Questions and answers on a nanobody and a helical rubrerythrin surface

The target is a rubrerythrin diiron-binding domain-containing protein from Clostridium, and the sequence shown may be one domain of it. Rubrerythrins are iron proteins best known for helping anaerobic microbes cope with peroxide. The binder is a nanobody of 113 residues, numbered sequentially along the chain shown. Structures and outcomes alike are computed, not measured: whether a mutation helps, harms or leaves binding unchanged is a computer's judgment.

Target sequence: MDNLKAEVRKSFRTEMFAFGLYTVLGKQYKNFKPNFGEHLQEAGKQEHMHGRIFKHFYQKQYNIELKEEKVCIAVGKCVGHMLRPMPLNKKLKMISDNEAKVSVEIEKKIAEGGNKDYIKALKRILPDEIAHSKIYSEAFEAK

Starting nanobody: QVQLQESGGGLVQAGGSLRLSCAASGNSALFNLMGWYRQAPGKEREFVAAIFDNGITAYADSVKGRFTISRDNAKNTVYLQMNSLKPEDTAVYYCASNSRKYWGQGTQVTVSS

The site lies on helices, in two stretches of the target: S96 to A111 and K123 to K134. Apolar residues (A100, V104, I110, A111, L126, I130) sit among charged ones (D97, E107, K101, K108, K123, K134). In the starting model, the binder's L33 packs against the target's V104, E107, L126 and I130, while three salt bridges frame the contact: binder D53 with target K134, D61 with K108, and R100 with E107. Each mutant below is compared with the current lead, which at first is the starting nanobody.

Problem: Two neighbors in CDR3 change together, S99T + R100F. The first adds a little bulk, and the second swaps a positive charge for an aromatic ring. How does the mutant compare with the current lead?

Solution: It scores far below the lead, which stays as it is. In the lead, S99 hydrogen-bonds to the target's E107 and touches L126, while R100 forms a salt bridge with E107 and rests on I110. The mutant has no reliable modelled placement, so its new contacts cannot be read. Phenylalanine cannot pair with the acidic E107, which probably matters, but the two mutations are not separated here.

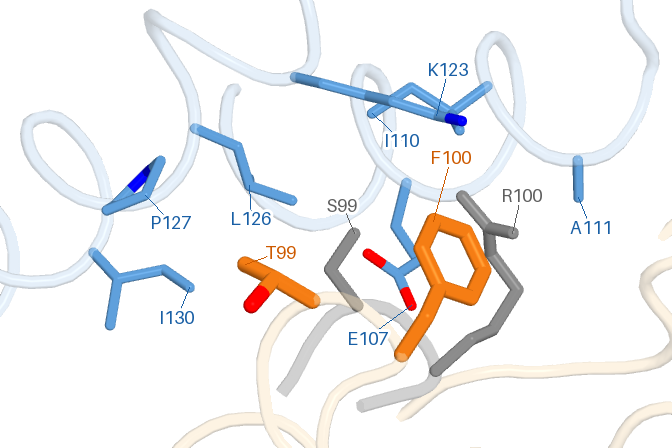
Close-up of S99T + R100F, with the old side chains gray, the new ones orange and the target's E107, I110, A111, K123, L126, P127 and I130 blue. Dashes in these pictures mark polar contacts in a single prediction; the text follows the consensus of the predictions, so the two can differ.

Problem: In CDR2, N54H + T57F puts a ring at each of two positions. Does the loop accept both?

Solution: The mutant is far inferior by the score, and the lead is kept. N54 hydrogen-bonds with the target's D97, and T57 only grazes V104. With both rings in place the model no longer settles on a dependable pose. Both new side chains are larger than the old ones, so crowding is a plausible cause, though the result belongs to the pair.

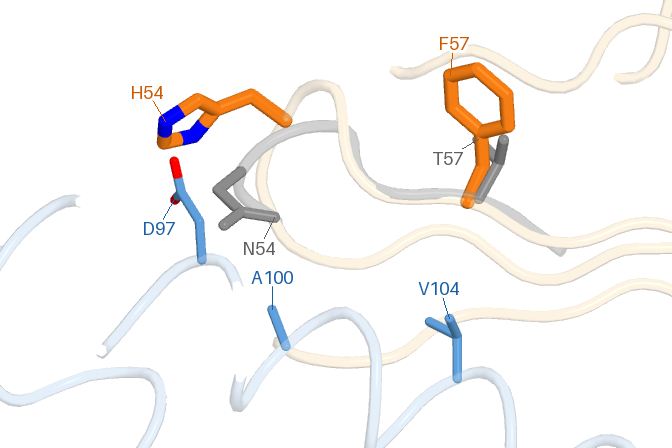
Close-up of N54H + T57F with the target's D97, A100 and V104.

Problem: A58, at the end of CDR2, is one of the smallest side chains in the interface. What does A58R, long and positively charged, do there?

Solution: It scores far below the current lead, which remains unchanged. A58 packs against the target's V104. The arginine mutant yields no pose that can be trusted, so what R58 would touch is unknown. A likely reason is size and charge: a long cationic chain replaces a small apolar one beside a valine.

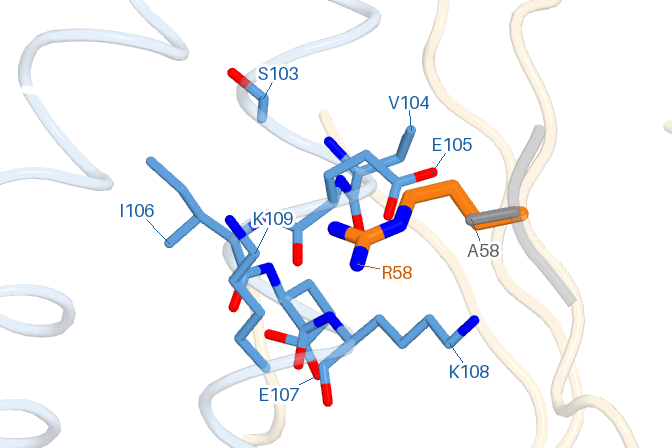
Close-up of A58R, laid onto the earlier design's pose, with the target's S103, V104, E105, I106, E107, K108 and K109.

Problem: F52E + R100P changes CDR2 and CDR3 at once. An aromatic ring becomes an acid, and an arginine becomes a proline. Can the interface absorb both?

Solution: No; the mutant is inferior by a wide margin, and the lead stands. F52 lies against the target's A100, S103, I130, S133 and K134, and R100 pairs with E107. The double mutant has no well-defined modelled pose. Glutamate puts a charge where an apolar side chain met A100 and I130, and proline cannot replace arginine's charge. Either loss could contribute, and this mutant does not say which weighs more.

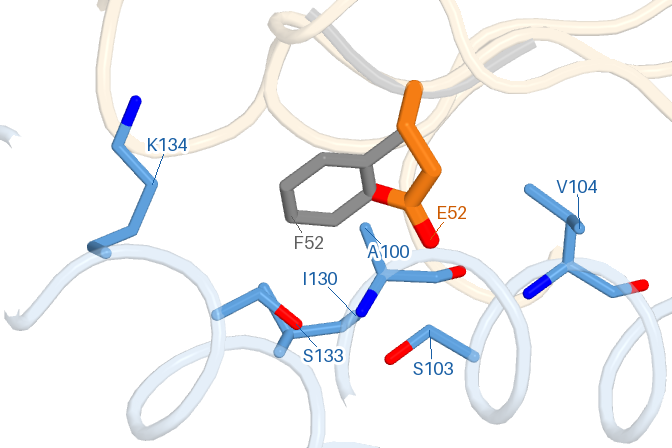
Close-up of F52E, laid onto the earlier design's pose, with the target's A100, S103, V104, I130, S133 and K134.

Problem: T57 in CDR2 is revisited with a smaller residue, T57A. What follows from trimming it?

Solution: The mutant scores far above the lead and replaces it, so A57 is carried forward. The contacts hardly account for so large a change: residue 57 grazes the target's V104 before and after, and F52 even gives up its contact with S103. One inference is that a small, apolar side chain suits the edge of V104 better than a polar one.

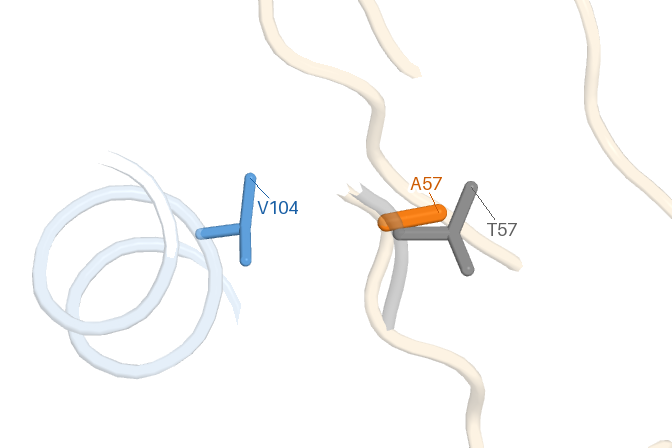
Close-up of T57A with the target's V104.

Problem: N32I + A58S joins a CDR1 mutation, polar to apolar, with a CDR2 mutation that adds a small hydroxyl. How does the pair fare in the A57 lead?

Solution: It is far inferior by the score, and the lead holds. Yet the modelled contacts look intact. I32 touches the target's I130 and K134, as N32 does; S58 still packs against V104 and gains a hydrogen bond to E105; F52 regains S103. The contacts do not explain the drop. A polar group placed beside V104 may cost more than its new bond returns.

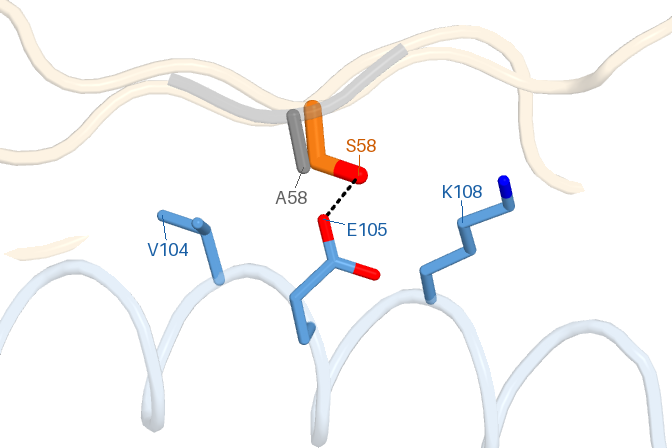
Close-up of A58S with the target's V104, E105 and K108.

Problem: What does N32I do alone, in the same lead?

Solution: It scores below the lead, plainly but less severely than the pair, so N32 stays. Residue 32 keeps its contacts with the target's I130 and K134, and F52 again reaches S103, so nothing in the contacts accounts for the loss. Since the pair fares worse than this single mutation, A58S probably adds harm of its own.

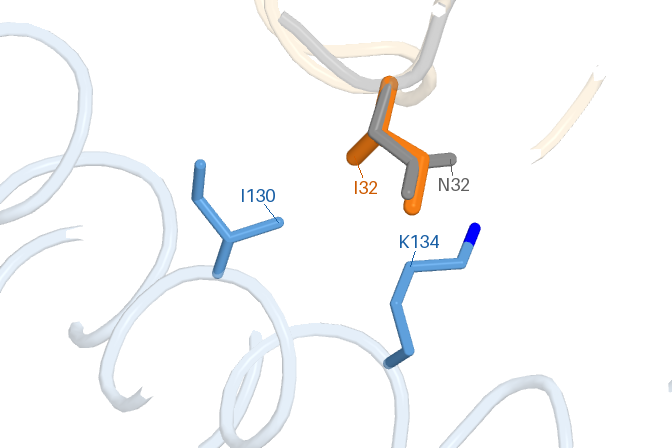
Close-up of N32I with the target's I130 and K134.

Problem: F52V keeps the CDR2 position apolar but replaces a large ring with a compact side chain. Is the ring needed?

Solution: Apparently not: the mutant scores above the lead and takes its place, now carrying A57 and V52. This happens despite fewer contacts. F52 touches the target's A100, I130, S133 and K134, whereas V52 keeps only A100, and L33 trades V104 for S103. The contacts do not explain the gain, but valine's modest size and apolar character evidently suffice beside A100 in the model.

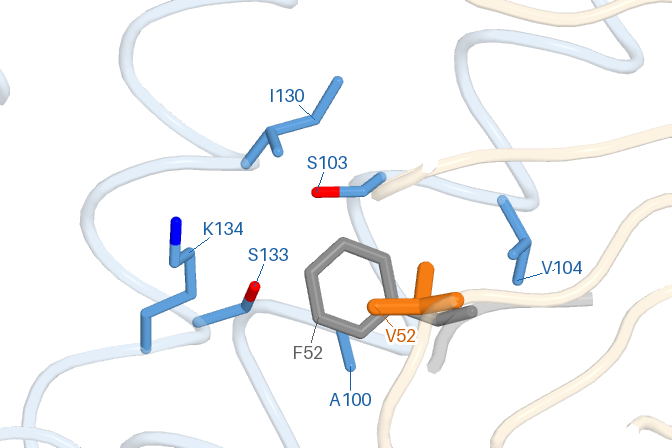
Close-up of F52V with the target's A100, S103, V104, I130, S133 and K134.

Problem: A29F places a large aromatic residue in CDR1. Does it find anything to hold?

Solution: The score is essentially level with the lead's, and A29 is retained. Neither the alanine nor the phenylalanine makes a lasting contact with the target, which fits the flat result. Extra bulk has little to offer where there is no partner.

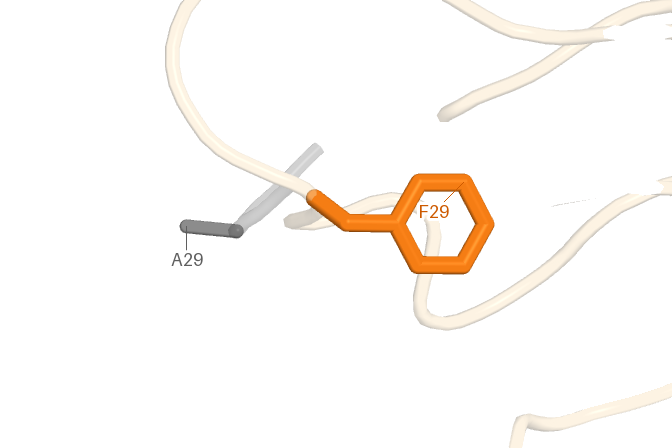
Close-up of A29F, with the old binder laid onto the new pose and no target residue close enough to be drawn.

Problem: A50, at the start of CDR2, becomes a polar residue in A50N. Is a chance to hydrogen-bond worth having here?

Solution: The mutant is inferior by the score, and A50 stays. A50 packs against the target's V104. N50 does too, and its side chain also hydrogen-bonds to the backbone of V104. Elsewhere, L33 loses S103, and R100 gains A111 but no longer packs against E107. A larger, polar side chain beside a valine may disturb its neighbors more than the extra bond repays.

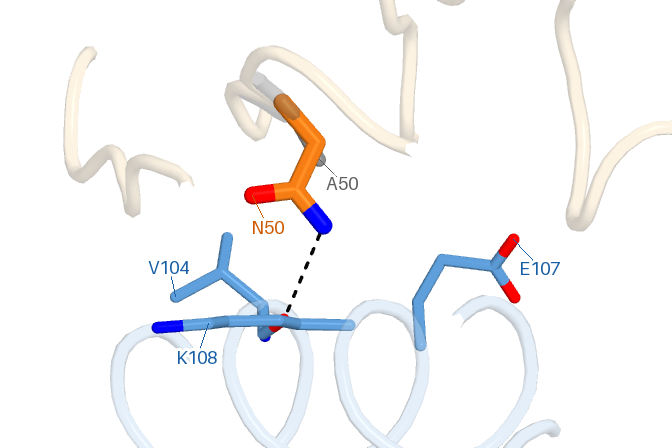
Close-up of A50N with the target's V104, E107 and K108.

Problem: N32I returns, now with V52 in the lead and paired with a CDR3 mutation, N32I + N98G. Does the new setting matter?

Solution: This mutant scores above the lead and becomes the new one, carrying I32, V52, A57 and G98. N32 touches the target's I130, and I32 reaches both I130 and K134. L33 regains V104, and D53 packs against K134. Residue 98 has no lasting contact before or after. An apolar side chain suits I130, but N32I alone scores lower in the earlier lead, so the benefit may depend on V52, on G98 or on both.

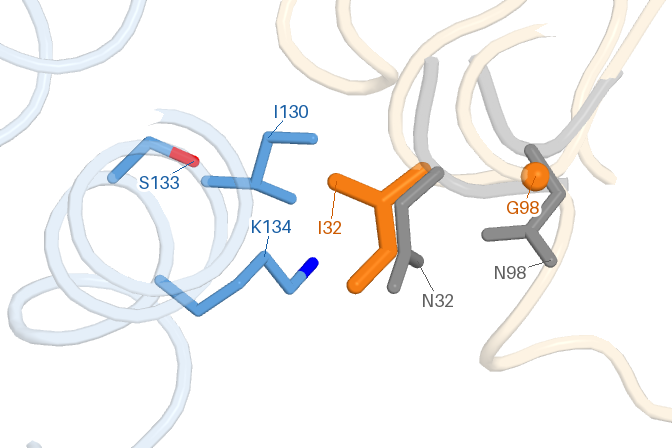
Close-up of N32I + N98G with the target's I130, S133 and K134.

Problem: L30D swaps an apolar CDR1 residue for an acid. Do the target's many lysines reward it?

Solution: The mutant scores about the same as the lead, and L30 is kept. Neither leucine nor aspartate makes a lasting contact with the target. A charge probably brings little where no partner is within reach.

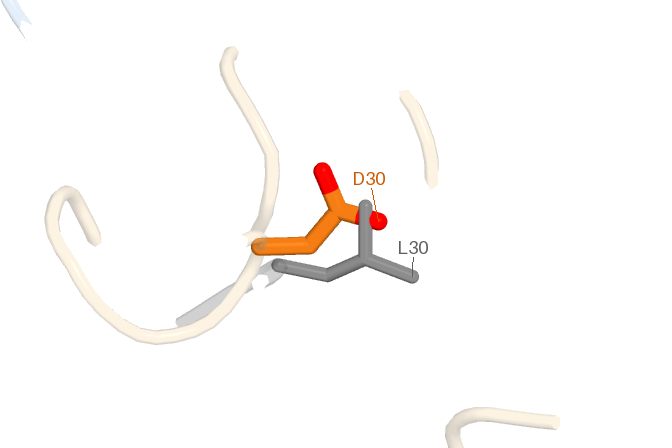
Close-up of L30D, with no target residue close enough to be drawn.

Problem: A57L + S99G enlarges a CDR2 side chain and removes one from CDR3. Can the two offset each other?

Solution: They do not; the mutant scores far below the lead, which is unchanged. L57 still only grazes the target's V104. S99 lightly touches E107, L126 and I130, while G99 forms a hydrogen bond to E107 through its own backbone. Meanwhile L33 and A50 both lose V104. Leucine's bulk may crowd that valine, but the share owed to each mutation is unknown.

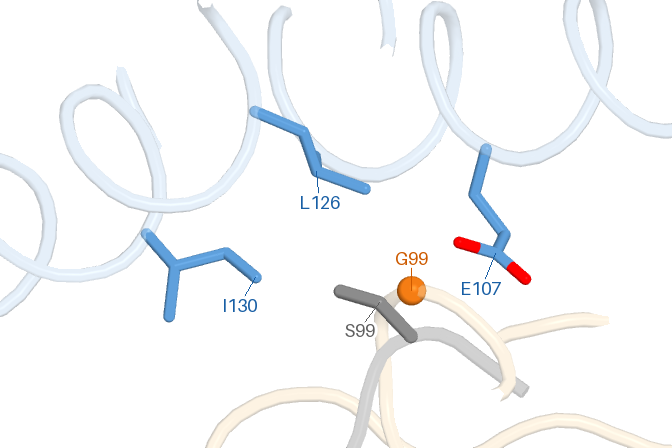
Close-up of S99G with the target's E107, L126 and I130.

Problem: N54I tests the CDR2 asparagine by itself, exchanging a polar side chain for an apolar one. Is its polarity important?

Solution: The predictions suggest so, as the mutant is far inferior by the score and N54 remains. N54 hydrogen-bonds with the target's D97, which an isoleucine side chain cannot do. The model offers no firm placement for the mutant, so the loss of that bond is a likely reason rather than an observed one.

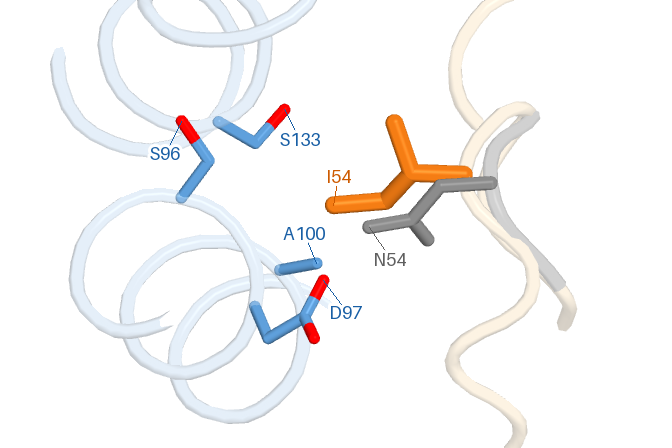
Close-up of N54I, laid onto the earlier design's pose, with the target's S96, D97, A100 and S133.

Problem: R100Y changes the CDR3 arginine alone, to a ring that carries a hydroxyl. Can tyrosine stand in?

Solution: It scores far below the lead, and R100 stays. The arginine forms a salt bridge with the target's E107 and packs against E107 and I110, even with the like-charged K123 nearby. Y100 keeps no lasting contact with the target. The missing positive charge opposite E107 is the simplest explanation.

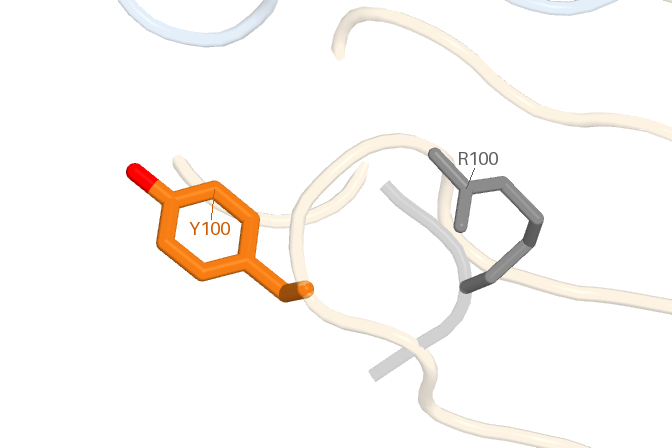
Close-up of R100Y, with the old binder laid onto the new pose and no target residue close enough to be drawn.

Problem: I32L + S99T makes two modest swaps, one in CDR1 and one in CDR3. Are they modest in effect?

Solution: No; the mutant is inferior by a large margin, and the lead keeps I32 and S99. L32 still packs against the target's I130 and K134, as I32 does. T99 loses the light touches that S99 makes on E107, L126 and I130. The lost contacts are all at 99, but they are slight, and the pair does not show which mutation is to blame.

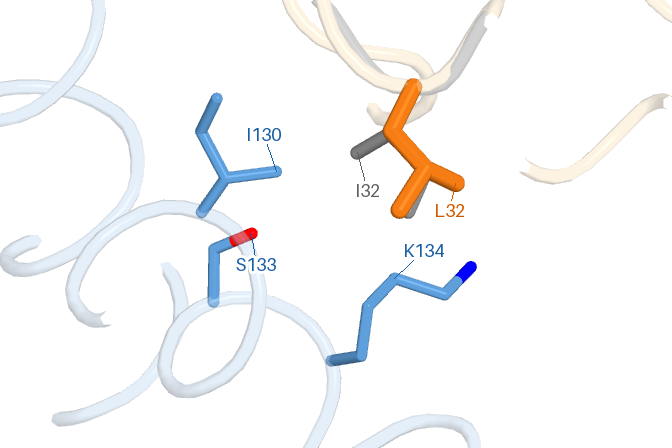
Close-up of I32L with the target's I130, S133 and K134.

Problem: I56L exchanges two apolar residues of equal size in the middle of CDR2. Does so conservative a mutation register?

Solution: It does, strongly: the mutant scores far below the lead, and I56 is retained. I56 packs against the target's A100 and K101. With leucine the model reaches no dependable pose, so there are no new contacts to compare. Size and polarity barely differ, and the reason stays open.

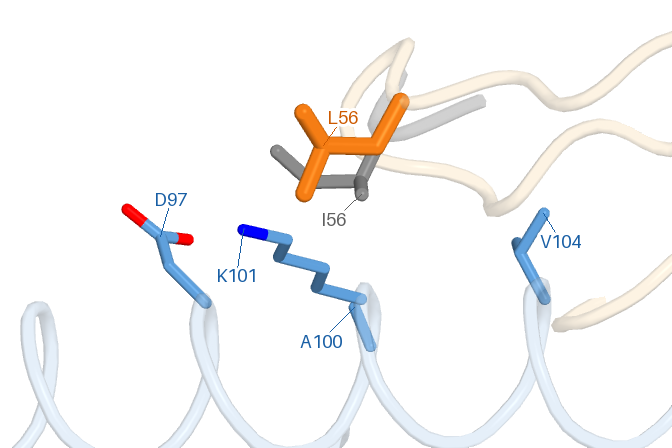
Close-up of I56L with the target's D97, A100, K101 and V104.

Problem: L33V + S99Y shortens a CDR1 side chain and enlarges one in CDR3. Can the ring fill in for the lost length?

Solution: It seems not, since the mutant scores far below the lead, which is kept. L33 packs against the target's S103, V104, E107 and I130, and S99 lightly touches E107, L126 and I130. The mutant's pose is too uncertain to read. Valine may be too short and tyrosine too large, but the two are not tested apart.

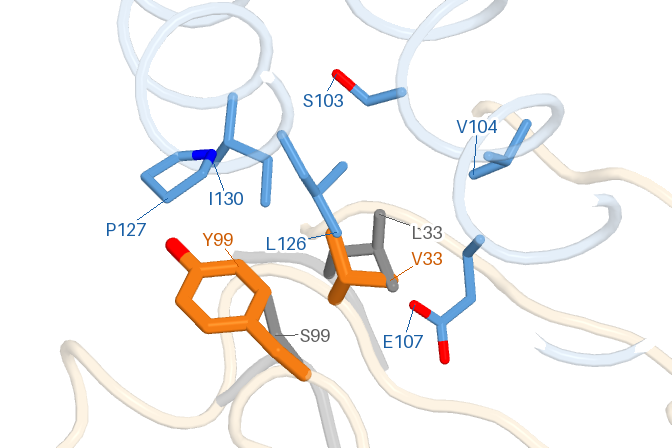
Close-up of L33V + S99Y with the target's S103, V104, E107, L126, P127 and I130.

The overall best is therefore the lead carrying N32I + F52V + T57A + N98G, which scores far above the starting nanobody.

Final nanobody: QVQLQESGGGLVQAGGSLRLSCAASGNSALFILMGWYRQAPGKEREFVAAIVDNGIAAYADSVKGRFTISRDNAKNTVYLQMNSLKPEDTAVYYCASGSRKYWGQGTQVTVSS

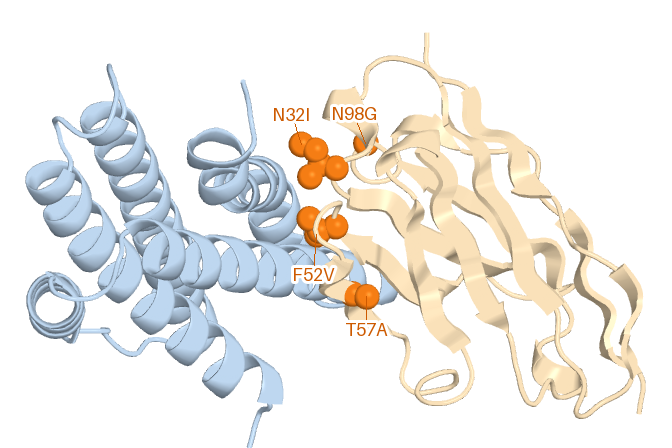
The whole final complex, with the target pale blue, the binder pale orange and the side chains that differ from the start as orange spheres.

What does this target want from a binder? The predictions favor a positive charge at 100, facing the target's E107: every replacement tried there scores far lower, and R100Y does so alone. They favor asparagine at 54, opposite D97, and isoleucine at 56, against A100 and K101. Around V104 they favor small, apolar side chains: alanine at 50, 57 and 58. Arginine at 58 and asparagine at 50 each lose alone, while serine at 58 and larger residues at 57 lose only in company. At 52, a compact valine is preferred to phenylalanine, and the acid tried there fails alongside R100P.

Some lessons are softer. Isoleucine at 32 suits I130 and K134 only in the later setting. Leucine at 33 and serine at 99 look worth keeping, but their replacements are always tested in pairs. The modelled salt bridges from D53 to K134 and from D61 to K108 are never tested by mutation, though their charges suit those lysines. Positions 29 and 30 reach nothing, so changes there are expected to matter little. What the predictions advise against is bulk or added polarity beside V104, and the loss of the charge that meets E107.